Target, a DUF222 domain-containing protein from Nocardia terpenica: MNDSDTALLPTAHQLMEAIAGKHGDDPLLRTVATLLPLNKQRFMTLGTLLGRELPARAEQIYQAGAVLTSAVVGLSRAAHTIDCLVAQRLMNLPSPPDTPYTTAHVGELAAMLGFFRAREDAGQILGHPPDPSEQTSLCEAYTQLRCQLLAGKLRPRHPGPAPTPTATRQWS

Starting design, a 65-residue minibinder: MKITPKQKKKLKKFFKNAEKDLKRDIKTIKDLQKLGILKKDKKSDSFFQLFKELYKQIKKVKKLI

Predicted complex (target, then binder):
Amino acid sequence: MNDSDTALLPTAHQLMEAIAGKHGDDPLLRTVATLLPLNKQRFMTLGTLLGRELPARAEQIYQAGAVLTSAVVGLSRAAHTIDCLVAQRLMNLPSPPDTPYTTAHVGELAAMLGFFRAREDAGQILGHPPDPSEQTSLCEAYTQLRCQLLAGKLRPRHPGPAPTPTATRQWS
Amino acid sequence: MKITPKQKKKLKKFFKNAEKDLKRDIKTIKDLQKLGILKKDKKSDSFFQLFKELYKQIKKVKKLI
């Protein structure tokens, strides 16, 4: 593996450092760094909605739902941005014409790493304590996905159009 | 619970979107397994169990509003 391959896509270690807030000026890693606060927001509001007892008042449920939706929208936009950057960085990588597209999105996997990092920070949800092997397994999955993308054995998923105000309006 | 019909419709939409988000998490795990880069084992069952339980509880709360 040479330095140009490392510059195209971050390693799992670089992803986890960025999730922890340790990143330089790389736009992909800066986007990754937004995933932890958004996932903490998602995790906390899910915990509120799904606690032992439901909130007593509709306003509390409404506020939790609005906060959760805002986190979900932010995560979706961040994942989309990551996928766009991955596709841009790999667009000149040679591959045979029948190379399949990945079924898994890099952005969604990075968002999931952020969720399990937020889970490890916050403790159990619904009686399920965090397991450190969760992050390890997902980091290994990312490393294999990264290797297959860089080797030209998979093409990155073609990013869809960026979310529009009309698409965002469907969420409210 | 004292919510207007407009607030009730908005709450149901919020929770429908949260359901879709959790379904997307489940699909991501399945896609990683389909690529052969995440094993189908007790550990990946734990991922599914967590997200499926979260999904079920959101549906429960949605019924109460």

The site is a broad, mostly helical surface. It includes a stretch from target A58 to V72, the charged residues R42 and E108, and nonpolar side chains such as L46, M112, F115, F116 and L126. The binder lays two helices and their connecting loop across it. All structures and binding outcomes here are computational estimates, and none has been measured. Each mutant is made from the current lead, initially the starting design, and compared with it.

K13M+R24M+L54S is predicted to destabilize binding. Binder R24, in the first helix, forms a salt bridge with target E108, which uncharged methionine cannot keep, and M13 loses the lysine's contact with target S172. In the second helix, binder L54 rests against target L50, I125 and L126, whereas the small, polar serine only grazes the surface. Either the lost charge pair or the lost nonpolar cover could account for the drop.

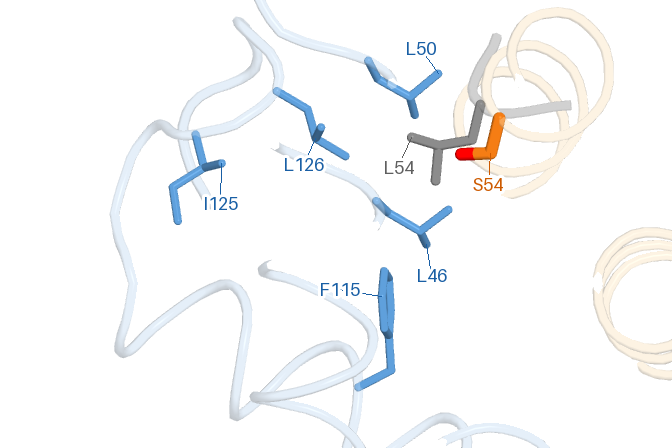
L54S beside target L46, L50, F115, I125 and L126, with the old side chain gray, the new one orange and target residues blue. Each close-up shows one of several predicted models, with close polar atoms joined by dashes; only those that persist from model to model count as bonds in the text.

With L50V+F51Y+L54K in place, modelled binding is weaker than for the current lead. In the second helix, binder V50 still reaches target F116 and R119, but Y51 loses the phenylalanine's contact with target M112. Binder K54 brings a positive charge into nonpolar surroundings and close to target R42, so repulsion may contribute.

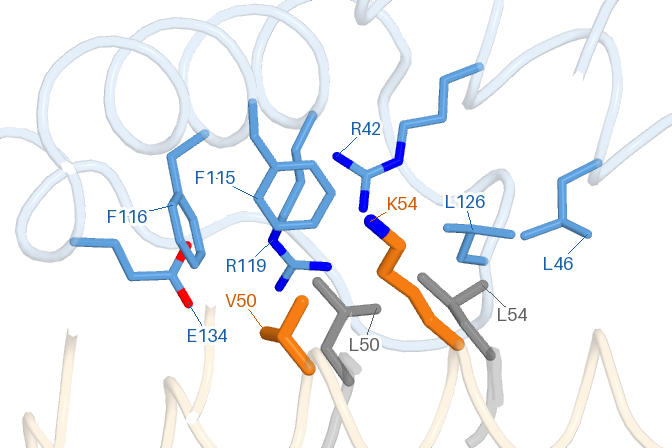
L54K and L50V with target R42, L46, F115, F116, R119 and L126.

Predicted binding with D21E+K27S+L54V worsens. Binder E21 keeps the aspartate's charge but loses its salt bridge to target R42, suggesting that side-chain length matters here. The shorter binder V54 touches target L50 but no longer I125 or L126. Binder S27 removes a positive charge near target R157, which is evidently not enough to compensate.

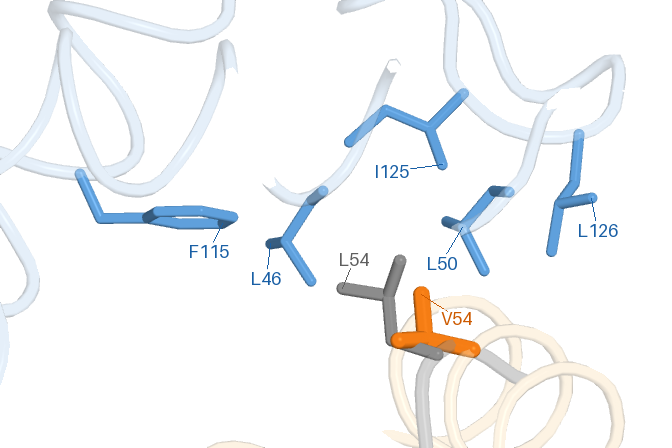
L54V with target L46, L50, F115, I125 and L126.

The next mutant is I29D, which greatly diminishes predicted binding. Binder I29, in the first helix, sits against target M112. With aspartate there, no reliable bound arrangement emerges, so the new contacts cannot be read. The likely problem is the cost of burying a charge against methionine, though the binder's own fold could also suffer.

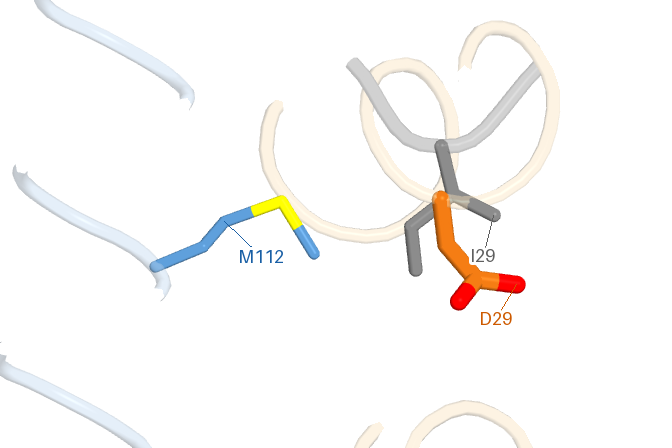
I29D next to target M112.

With F14H, the binder's predicted affinity rises. Binder F14, in the first helix, lies over target Y62, G65, A66 and T69. Histidine gives up Y62, keeps the others and hydrogen-bonds through its side chain to T69. A flat ring with polar nitrogens seems to suit this mix of small residues and a hydroxyl group. F14H is carried forward into the current lead.

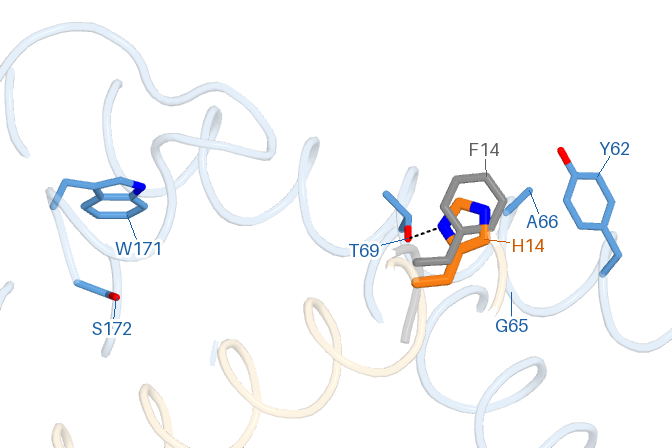
F14H with target Y62, G65, A66 and T69.

I3V+L22P+L54F is computed to be destabilizing for binding. Binder V3 shifts from target A58 to Y62, and the bulkier F54 trades target I125 for R42 and L46. Binder position 22 has little contact to lose, but proline in the middle of a helix tends to distort it. That might explain why the bond from binder H14 to target T69 disappears.

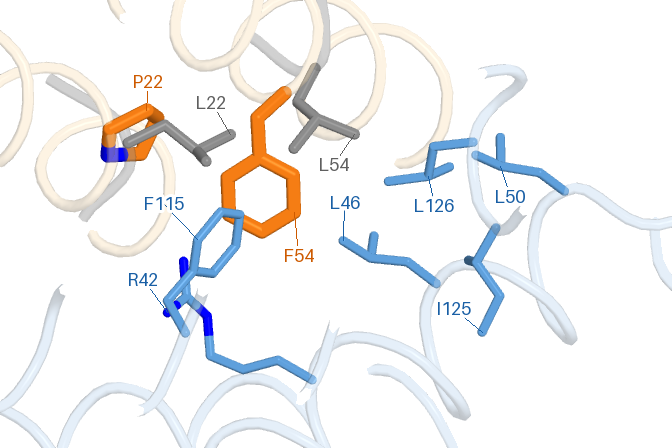
L54F and L22P with target R42, L46, L50, F115, I125 and L126.

With H14Y+I37E+E53D, predicted binding is much weaker than for the current lead. Binder Y14 covers the same target residues as histidine without bonding to T69. In the connecting loop, binder E37 stays against target A141, Q144 and L145 and gains a hydrogen bond to the L145 backbone, but it places a charge on a largely nonpolar patch. Binder D53 leaves target L126 to bond with H128. The new hydrogen bonds apparently fail to repay what is lost.

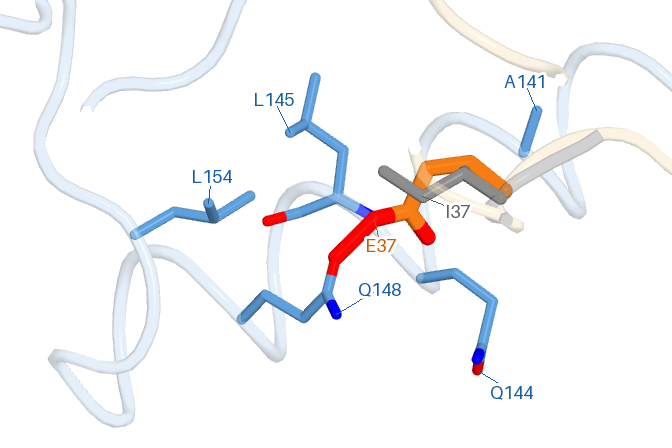
I37E with target A141, Q144, L145, Q148 and L154.

Modelled binding with L22A+F47I+I58T holds about level. Binder L22 is only marginally in contact to begin with. In the second helix, I47 keeps target F116, E134 and L138 while losing S137, and T58 largely gives up the isoleucine's packing with target L46 and L50. Each mutation may be tolerated, or small gains and losses may cancel. The current lead is unchanged.

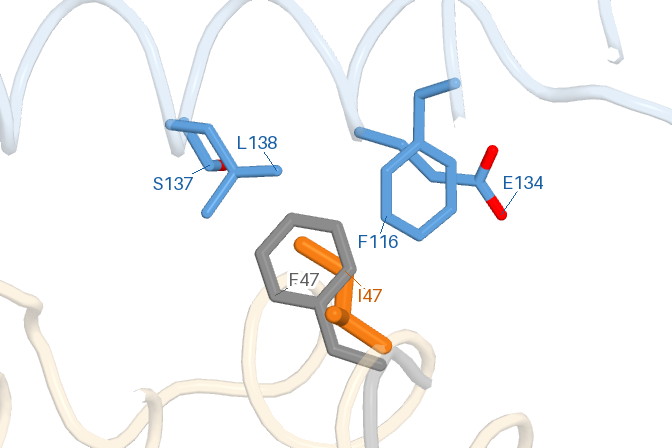
F47I with target F116, E134, S137 and L138.

F47I+Q57L+V61L enhances predicted binding. Binder I47 makes the same contacts as in the previous mutant. Binder L57 meets target L50 and L126 as glutamine does, but with a nonpolar side chain better matched to leucines, and the longer binder L61 moves from target L54 to L49. Better hydrophobic packing along the end of the second helix is a plausible reason, although no mutation is tested alone. All three join the current lead.

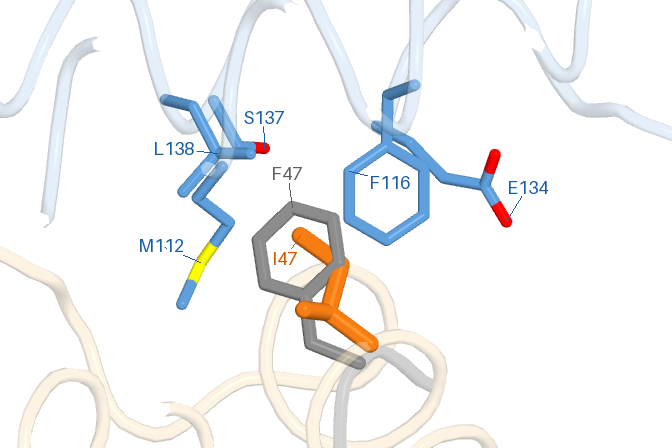
F47I with target M112, F116, E134, S137 and L138.

With L11V+N17Q+R24E, computed affinity falls sharply. Binder E24 replaces a salt bridge to target E108 with a close approach of two negative charges, the most obvious suspect. Binder V11 also shifts from target I61 to Y62, while position 17 stays at the fringe of the interface with either amide.

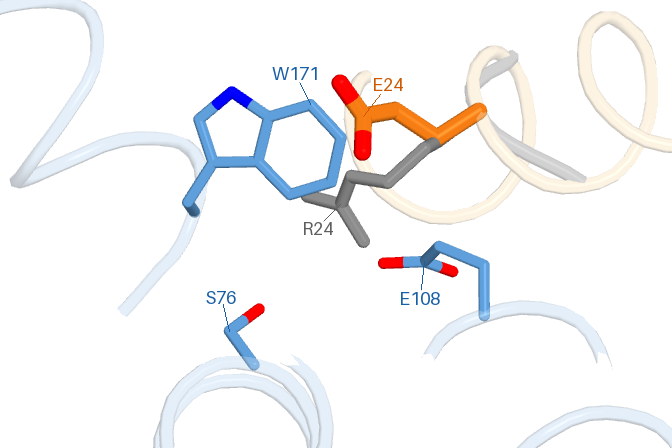
R24E with target S76, E108 and W171.

M1L+K10E+K13S is predicted to be neutral for binding. Binder L1 loses the methionine's contacts with target A58 and I61, and S13 loses the lysine's contact with target W171. Binder E10 stays against target Y62 and adds a hydrogen bond to it. Either these N-terminal contacts count for little or the new bond offsets the losses. The mutations are not kept.

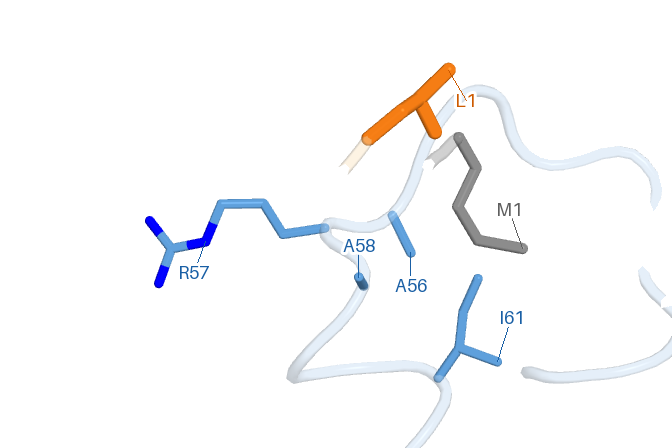
M1L with target A56, R57, A58 and I61.

With H14F+L38K+L61A in place, binding is expected to be far weaker than for the current lead. Restoring binder F14 removes the hydrogen bond to target T69, consistent with the earlier preference for histidine. In the loop, binder K38 bonds to target S137 but gives up the leucine's packing on S137 and A141. Binder A61 is too short to reach target L49. The losses are spread across the interface and may add up.

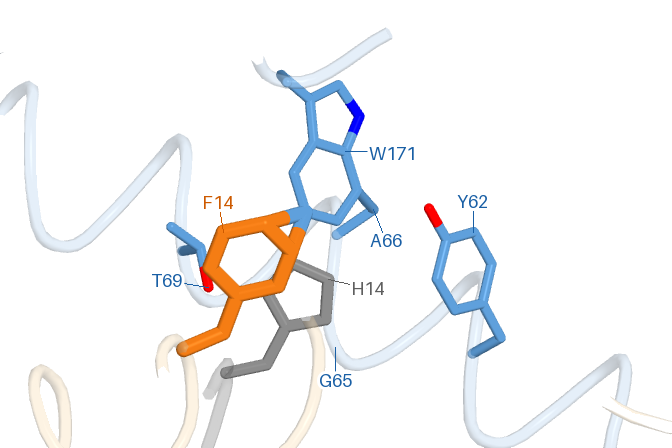
H14F with target Y62, G65, A66, T69 and W171.

Predicted binding with L11R+L50A+L57F worsens greatly. Binder R11 gains a salt bridge to target E59 but leaves target I61. Binder A50 still touches target F116 and R119, with much less side chain to bury, and F57 swaps target L126 for L49. Poorer nonpolar fit probably outweighs the new charge pair.

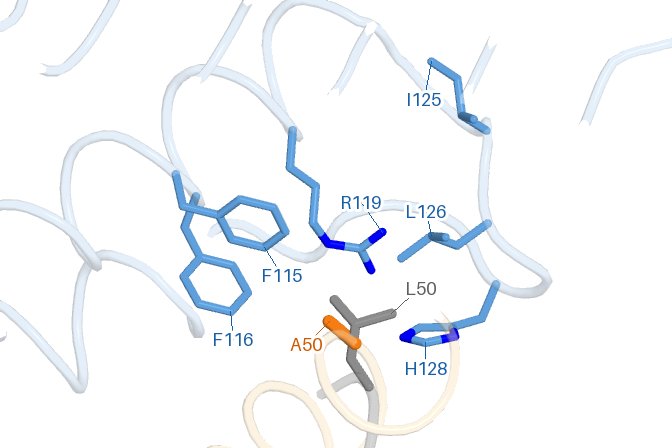
L50A with target F115, F116, R119, I125, L126 and H128.

In the mutant D25H+T28S+K43A, modelled binding is enhanced. Binder D25, in the first helix, pairs with target R42 but also sits near the like-charged target E108. Histidine can both donate and accept hydrogen bonds, and H25 bonds to both residues while staying against target M112. Binder S28 moves from target M112 to E108, A43 keeps its contact with target S133, and the unchanged binder S46 gains a hydrogen bond to target E134. Relief of the repulsion is an attractive explanation, but the credit belongs to the set, which enters the current lead.

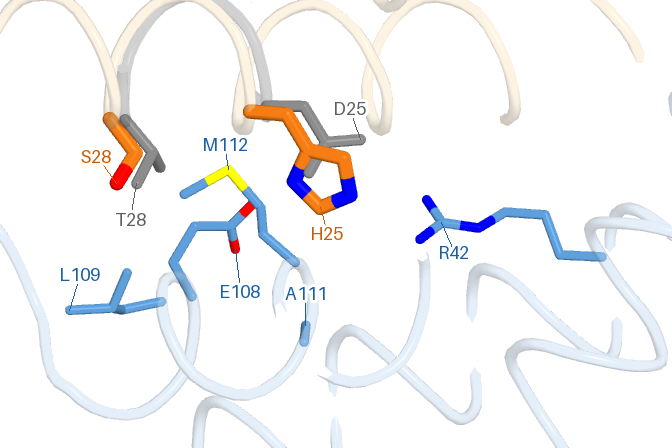
D25H and T28S with target R42, E108, L109, A111 and M112.

With R24K, predicted affinity stays about where it is. In the current lead, binder R24 no longer forms its salt bridge and only brushes target V72, S76 and E108. Lysine keeps the positive charge and hydrogen-bonds to S76 without a clear benefit, so arginine stays.

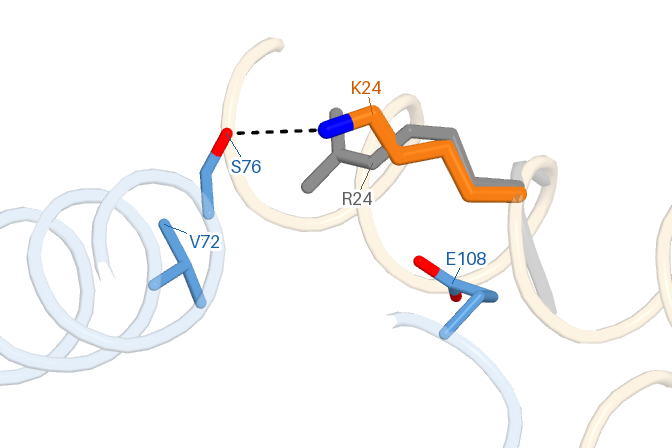
R24K with target V72, S76 and E108.

I3L+K10E+R24K is computed to be neutral for binding. Binder L3 touches target A58 just as isoleucine does, while E10 and K24 again bond to target Y62 and S76, respectively. Such peripheral hydrogen bonds may be worth little more than the bonds to water they replace. The current lead remains as it is.

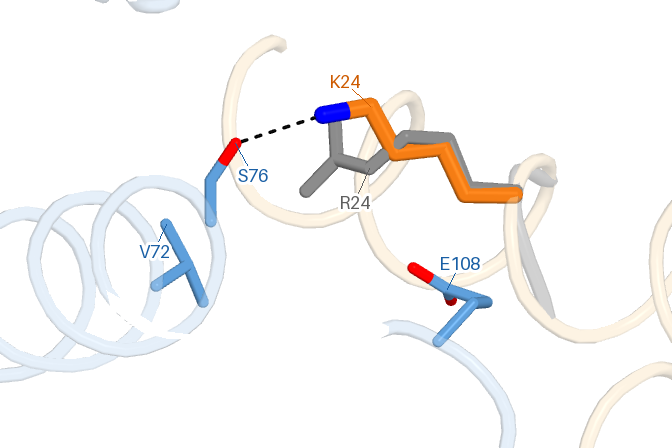
R24K, from the combined mutant, with target V72, S76 and E108.

With A18L+D21P+L54I, predicted binding is weaker than for the current lead. Binder L18 touches target L68, as alanine already does. Binder P21 removes the salt bridge to target R42 and may bend the first helix. Binder I54 contacts target L46 in place of I125 and L126, so even an isomer of leucine packs differently in this mutant.

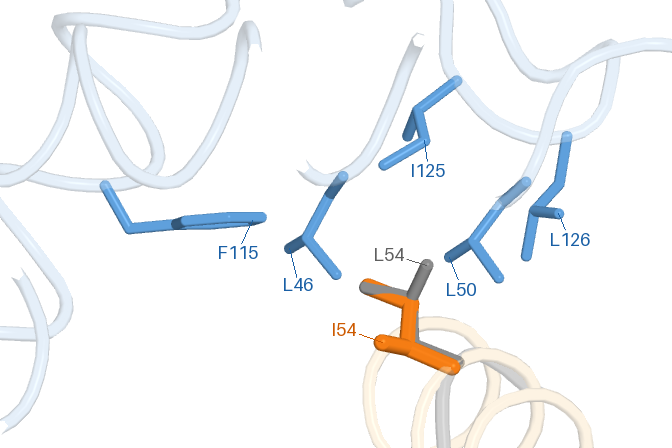
L54I with target L46, L50, F115, I125 and L126.

The best design overall carries F14H+D25H+T28S+K43A+F47I+Q57L+V61L. It is predicted to bind far better than the starting design, with a confidently modelled interface.

Its sequence is: MKITPKQKKKLKKHFKNAEKDLKRHIKSIKDLQKLGILKKDKASDSIFQLFKELYKLIKKLKKLI

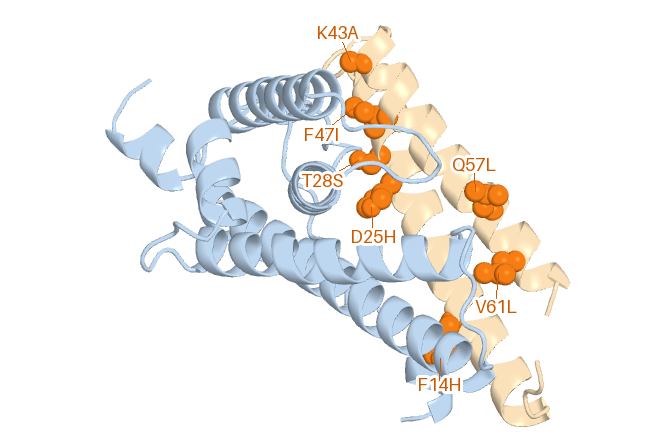
The whole final complex, with the target pale blue, the binder pale orange and side chains that differ from the start shown as orange spheres.

The predictions favor a continuous nonpolar face with a few well-placed polar groups. Binder I29 and F51 cover target M112, and binder I47, L50 and F51 surround target F116. Binder L54, L57 and L61 follow the target's leucine-rich surface, while loop residues I37 and L38 cover target A141. Leucine looks the safest choice at binder 54: every mutant replacing it fares worse, though each also carries other mutations.

Among polar contacts, the predictions favor histidine at binder 14, bonded to target T69, the clearest gain from a single mutation. They also support aspartate at 21 for target R42 and, as part of a set, histidine at 25 between target R42 and E108. Arginine and lysine serve about equally at binder 24, and positions 1, 3, 10 and 13 appear tolerant. The predictions disfavor aspartate at binder 29 and, on the evidence of combined mutants, charges on the other nonpolar patches, an acid at 24, proline within the first helix, and alanine at 50 or 61.